# Mutating a helical minibinder against a polyhydroxyalkanoic acid system protein

The starting design is a 74-residue minibinder that lays two helices against a polyhydroxyalkanoic acid system protein from Planctomycetia. All structures and effects described here come from a structural model, so they are plausible predictions that no experiment has checked.

Target sequence: MMIRWGRCLCCLGEDGRMPEFKTEVAHELGRDQAVDRLKEFVDQVQNQFQGQLDAADGAWAGHVLDFSLEASGVSITGQLIVEETRARVAGKLPLMALPMRGMIERQIAQQLQTALG

Starting binder: DEELEELLERRGYGKALALSNPVFKIGAKNPDLREDAIRFFRKMINIAKKGKNKGAREALRTFEERLRFLEKLQ

On binder helix 1, L4, L7 and L8 gather around target M96, L19 reaches target V74 and M100, and V23 and I26 meet target M103. On helix 2, F40, K43 and M44 rest on target P99, while L33 and D36 lie against the helix bearing target R106. Each mutant is compared with the parent, meaning the best design up to that point.

## Helix 1 and the N-terminus

L19->Q/D32->E is predicted to impair binding, and the model cannot place the mutant with confidence. Binder L19 normally sits among target V74, M96, A97 and M100, whereas D32 only grazes target R106 and Q110. A polar amide in that greasy patch is the likelier problem, although the mutations are not tested separately. The parent stays.

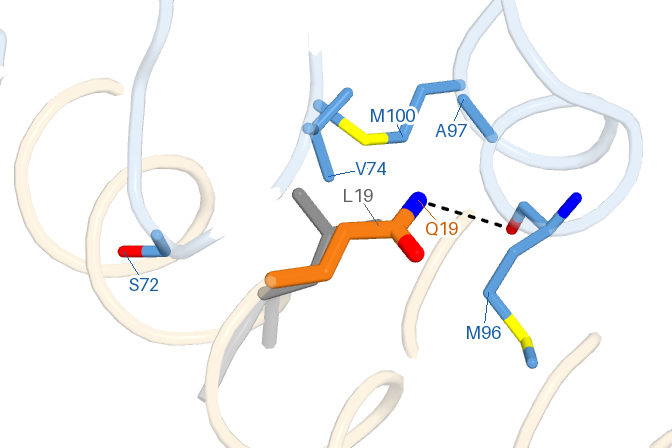
L19->Q beside target V74, M96, A97 and M100, with the old side chain gray, the new one orange and target residues blue. Dashes in these pictures mark polar contacts in a single prediction; some don't hold up in repeat predictions, and the text doesn't count them.

D1->S/Y13->W is predicted to improve binding and becomes the parent. Binder D1 brushes target L98, but serine has no steady contact, and neither aromatic at position 13 has one. Binder L19 even loses its packing on target A97. The contacts don't explain this gain, and neither mutation can claim it alone.

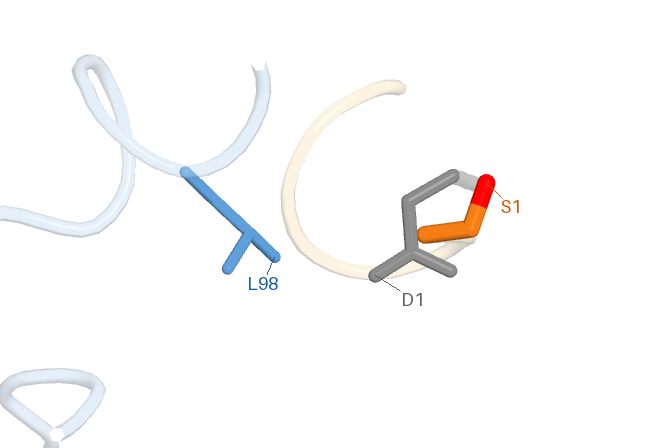
D1->S near target L98.

With E3->W, the prediction is impaired binding, so the mutation is dropped. Binder E3 forms a salt bridge with target R17. Tryptophan packs against that arginine and target L95, but cannot offer a complementary charge. The added surface apparently fails to pay for the lost ion pair.

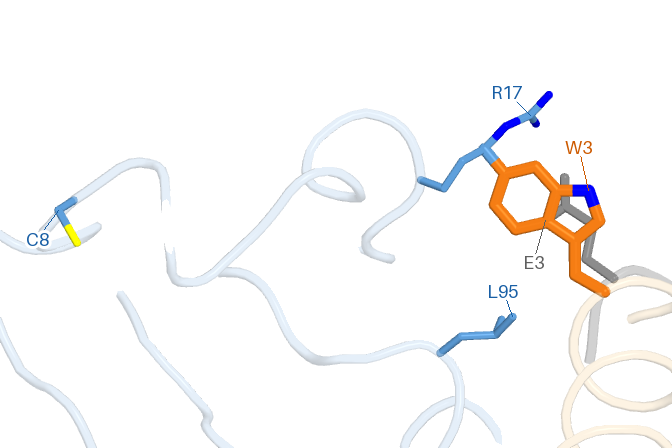
E3->W with target C8, R17 and L95.

## Charged positions and the hydrophobic face

D36->K/F40->N is predicted to impair binding severely, leaves no reliable pose and is discarded. In the parent, D36 packs on target M103 and pairs with target R106, while F40 covers target P99 and M100. Lysine would put a positive charge beside the arginine, and asparagine would put a polar group on a nonpolar surface. Either could account for the damage.

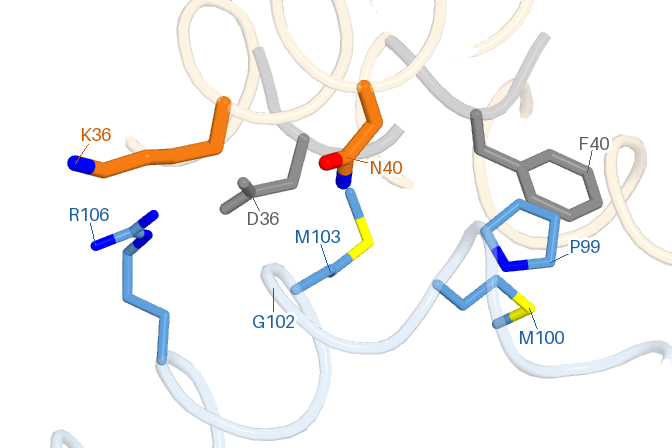
D36->K/F40->N facing target P99, M100, M103 and R106.

R10->E leaves predicted binding about the same and is not kept. Binder R10 only skims target G13, and glutamate finds no lasting partner. A position this peripheral seems able to take either charge.

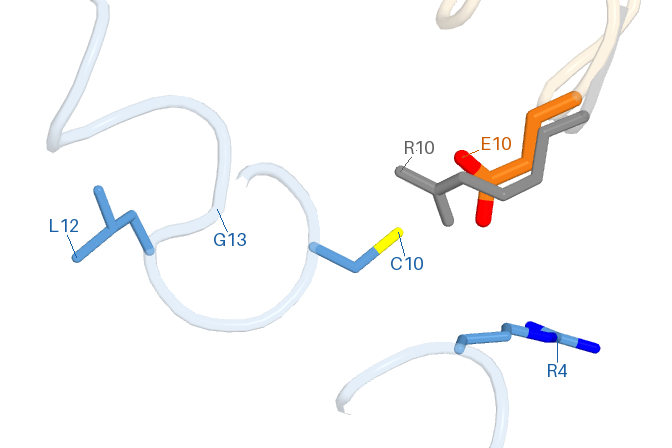
R10->E near target R4, C10, L12 and G13.

R39->K is also predicted to make little difference, so the parent stands. Binder R39 is close to target R106, and lysine preserves that like-charge pairing. A salt bridge appears elsewhere, between binder R11 and target E14, without an evident benefit. Since both side chains are positive, this doesn't tell us whether removing the charge would help.

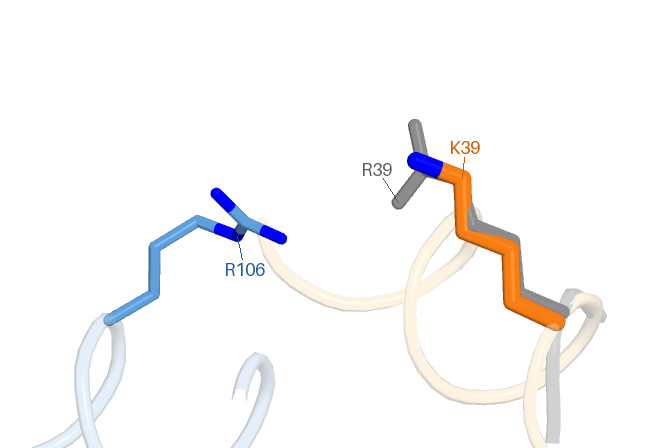
R39->K next to target R106.

For L8->A/I26->T, the model predicts strongly impaired binding and gives no trustworthy pose. Binder L8 packs on target M96, and I26 on target M103. Alanine shortens the first side chain, while threonine makes the second smaller and more polar. Weakening both ends of helix 1 together is a reasonable explanation, though the share of each is unknown. Neither mutation is retained.

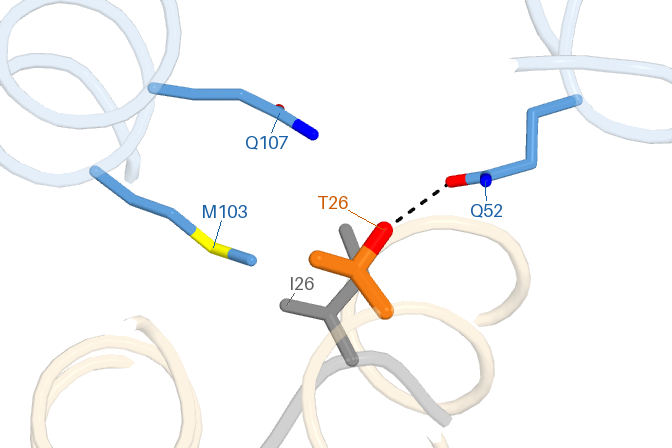
I26->T with target Q52, M103 and Q107.

## Around target M96 and P99

A16->M is predicted to improve binding and is carried forward. Alanine hardly reaches target M96, whereas methionine packs on both M96 and P99. Its long, flexible, nonpolar side chain probably fills space that the methyl group leaves empty. The salt bridge from binder R11 to target E14 appears here too, but it brought no gain with R39->K, which makes the new packing the better explanation.

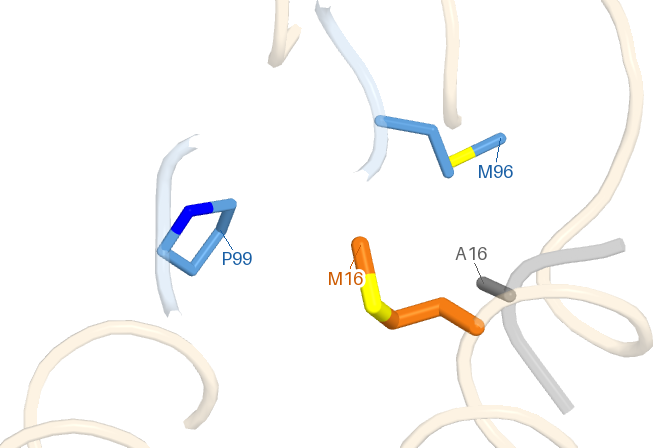
A16->M against target M96 and P99.

M44->Y is predicted to impair binding badly and is rejected. Like methionine, tyrosine packs on target P99, and it adds a hydrogen bond to the backbone of target M96. Meanwhile, binder L8 loses its packing on that M96, and binder D36 its packing on target R106. The rigid ring seems to shift the surrounding interface, at a cost well beyond what the hydrogen bond returns.

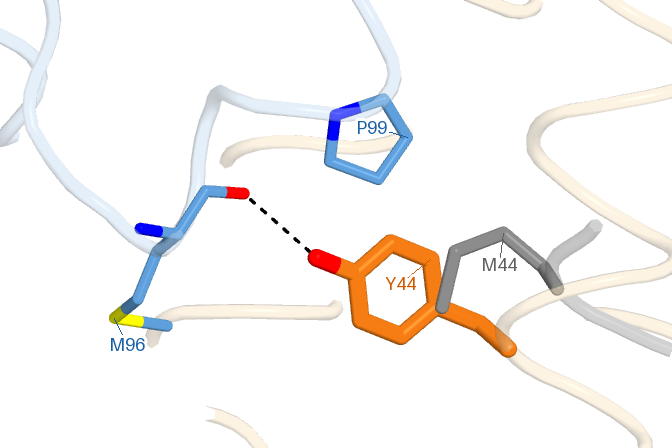
M44->Y beside target M96 and P99.

Predicted binding is essentially unchanged by L7->A/F40->V, which is not adopted. Alanine keeps only a light touch on target L95 and M96, where L7 packs properly. Valine retains the contacts of F40 with target P99 and M100 and adds M103. Elsewhere, binder L4 and L19 gain packing while V23 and L33 lose some. Position 40 therefore doesn't seem to require an aromatic ring, at least in this combination.

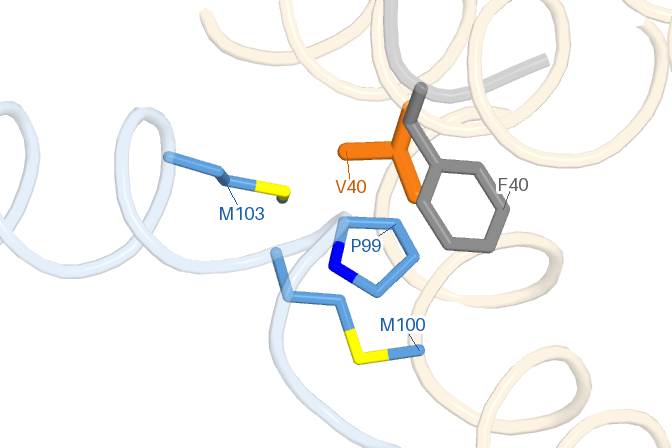
F40->V with target P99, M100 and M103.

## The flanks of the interface

L4->I/L33->K is predicted to impair binding, and the parent stays. Isoleucine keeps the contacts of L4 with target L95, M96 and P99. Lysine replaces the packing of L33 on target R106, Q107 and Q110 with a hydrogen bond to Q107. Binder K43 gains a hydrogen bond to the target P99 backbone, but V23 comes off target M100 and I26 off target M103. I suspect the lysine, which loses nonpolar contact and brings positive charge near R106, but this pair cannot establish that.

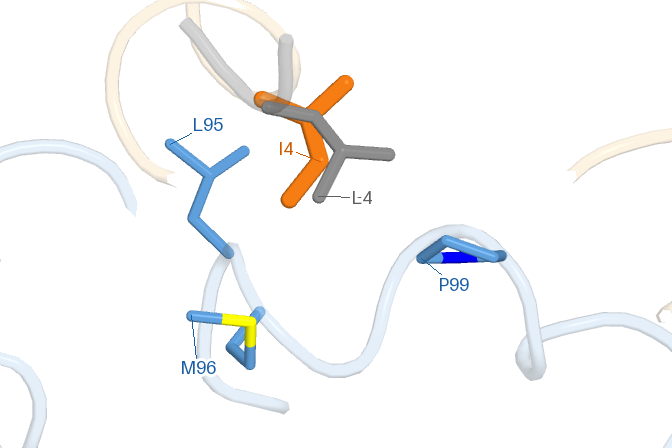
L4->I against target L95, M96 and P99.

L8->Y/L33->F has no clear effect on predicted binding and is set aside. Tyrosine still packs on target M96 and also hydrogen-bonds to its backbone. Phenylalanine keeps only Q107 among the target partners of L33. Binder P22 picks up target Q52, while the R11 salt bridge and the packing of V23 on target M100 disappear. Both positions appear to accommodate an aromatic, though a gain at one could mask a loss at the other.

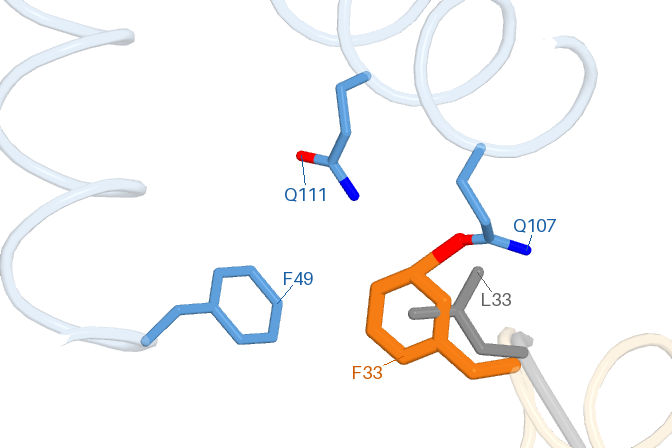
L33->F with target F49, Q107 and Q111, the old binder laid onto the new pose.

K15->P/K25->R is predicted to bind about as well as the parent, which is retained. Binder K15 packs on target M96, but proline only brushes it, and binder L19 loses its packing on target M100. Neither lysine nor arginine at position 25 has a steady target contact. Proline often disrupts helices, yet there is no evident net penalty here.

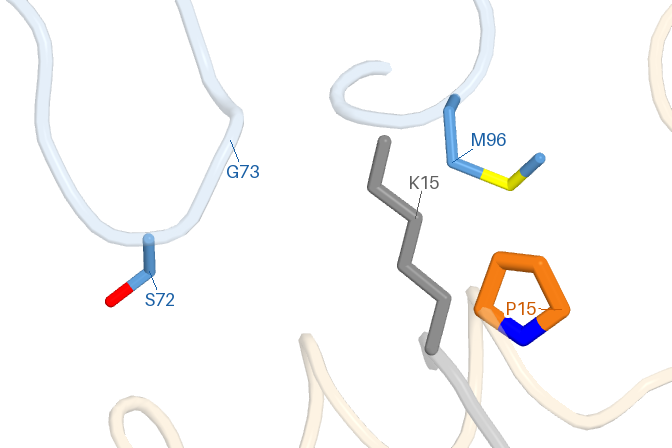
K15->P near target S72, G73 and M96.

R11->Q/K15->P likewise produces no real change in predicted binding and is not kept. Glutamine gives up the salt bridge of R11 to target E14 and just grazes target M96, as does the proline. This suggests that both the ion pair and the packing of K15 are dispensable.

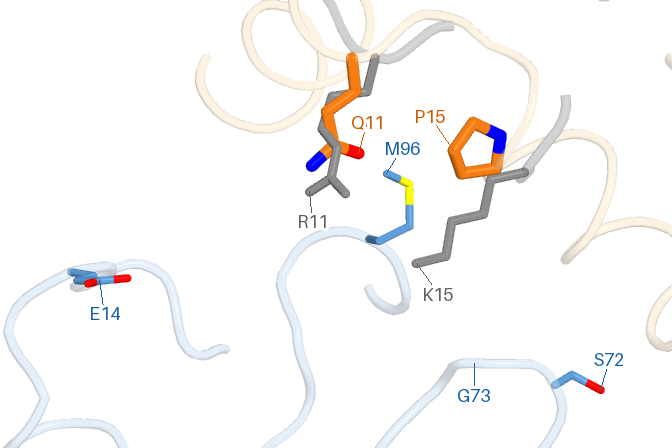
R11->Q/K15->P with target E14, S72, G73 and M96.

## Helix 2 along target P99 to Q110

K25->R/A37->G is predicted to improve binding and becomes the parent. Position 25 still has no steady target contact, and glycine, like alanine, only skims target M103, so the contacts offer no direct explanation. K25->R gave no gain when paired with K15->P, which points tentatively to the glycine. Removing a methyl group might let neighboring residues settle better, but A37->G is not tested alone.

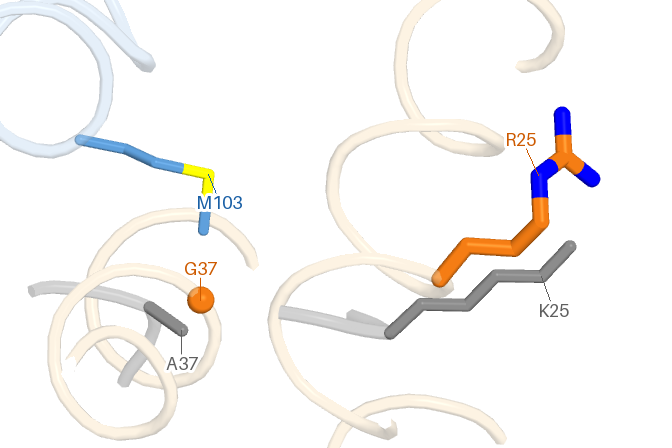
K25->R/A37->G, shown with target M103.

With D32->G/K43->I, predicted binding holds roughly level, and the parent is unchanged. Position 32 stays at the fringe of target R106 and Q110 with either residue. Isoleucine packs on target P99, which K43 only touches lightly in this parent. That extra nonpolar contact brings no net advantage in this pairing.

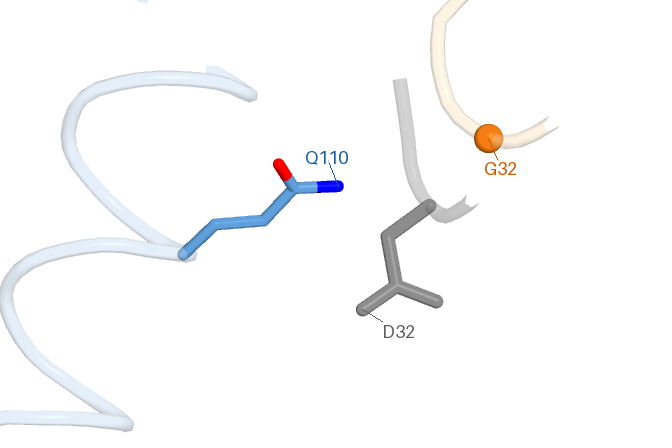
D32->G near target Q110.

G37->V is predicted to impair binding sharply, so glycine stays. Valine makes no more than the same glancing contact with target M103. However, binder I26 loses its packing on M103, and binder L33 loses target R106 and Q110. The branched side chain probably pushes these neighbors out of position. With alanine workable and glycine present in an improved mutant, this looks like a site with very little room.

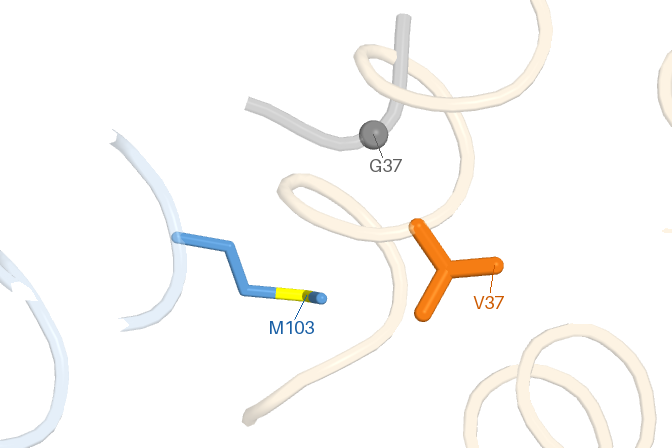
G37->V beside target M103.

## What the target wants from a binder

The best design carries D1->S/Y13->W/A16->M/K25->R/A37->G. It has a confidently modelled interface and is predicted to bind far better than the start.

Final binder: SEELEELLERRGWGKMLALSNPVFRIGAKNPDLREDGIRFFRKMINIAKKGKNKGAREALRTFEERLRFLEKLQ

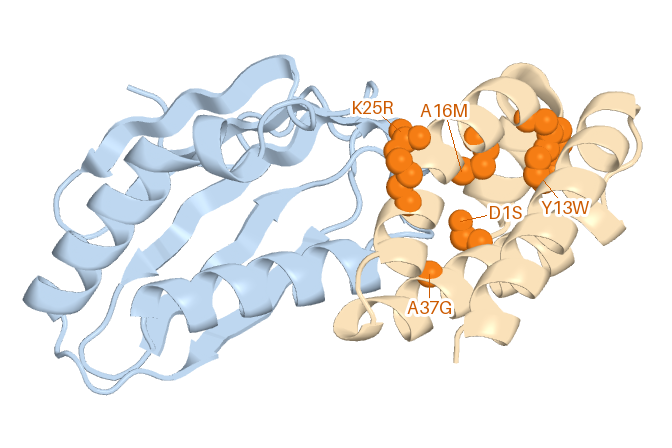
The whole final complex, with the target pale blue, the binder pale orange and side chains that differ from the start as orange spheres.

The predictions favor a continuous nonpolar face over target L95, M96, P99, M100 and M103. Binder L4, L8, M16, L19, V23, I26, F40 and M44 supply most of it. Methionine is preferred to alanine at position 16 and to tyrosine at 44, suggesting that flexible hydrophobic side chains suit the area around target P99. There is some latitude, since mutants with tyrosine at 8 or valine at 40 hold their ground.

Around that face, the predictions favor keeping binder E3 opposite target R17, D36 opposite target R106, a hydrophobic residue at 33 and a very small one at 37. Binder positions 10, 11, 15, 32 and 43 appear more forgiving.

They disfavor bulk at 37 and extra hydrogen bonds that come at the expense of packing. Polar replacements at 19, 26, 33 and 40, alanine at 8 and a positive charge at 36 also look risky, though the evidence for each comes from a double mutant.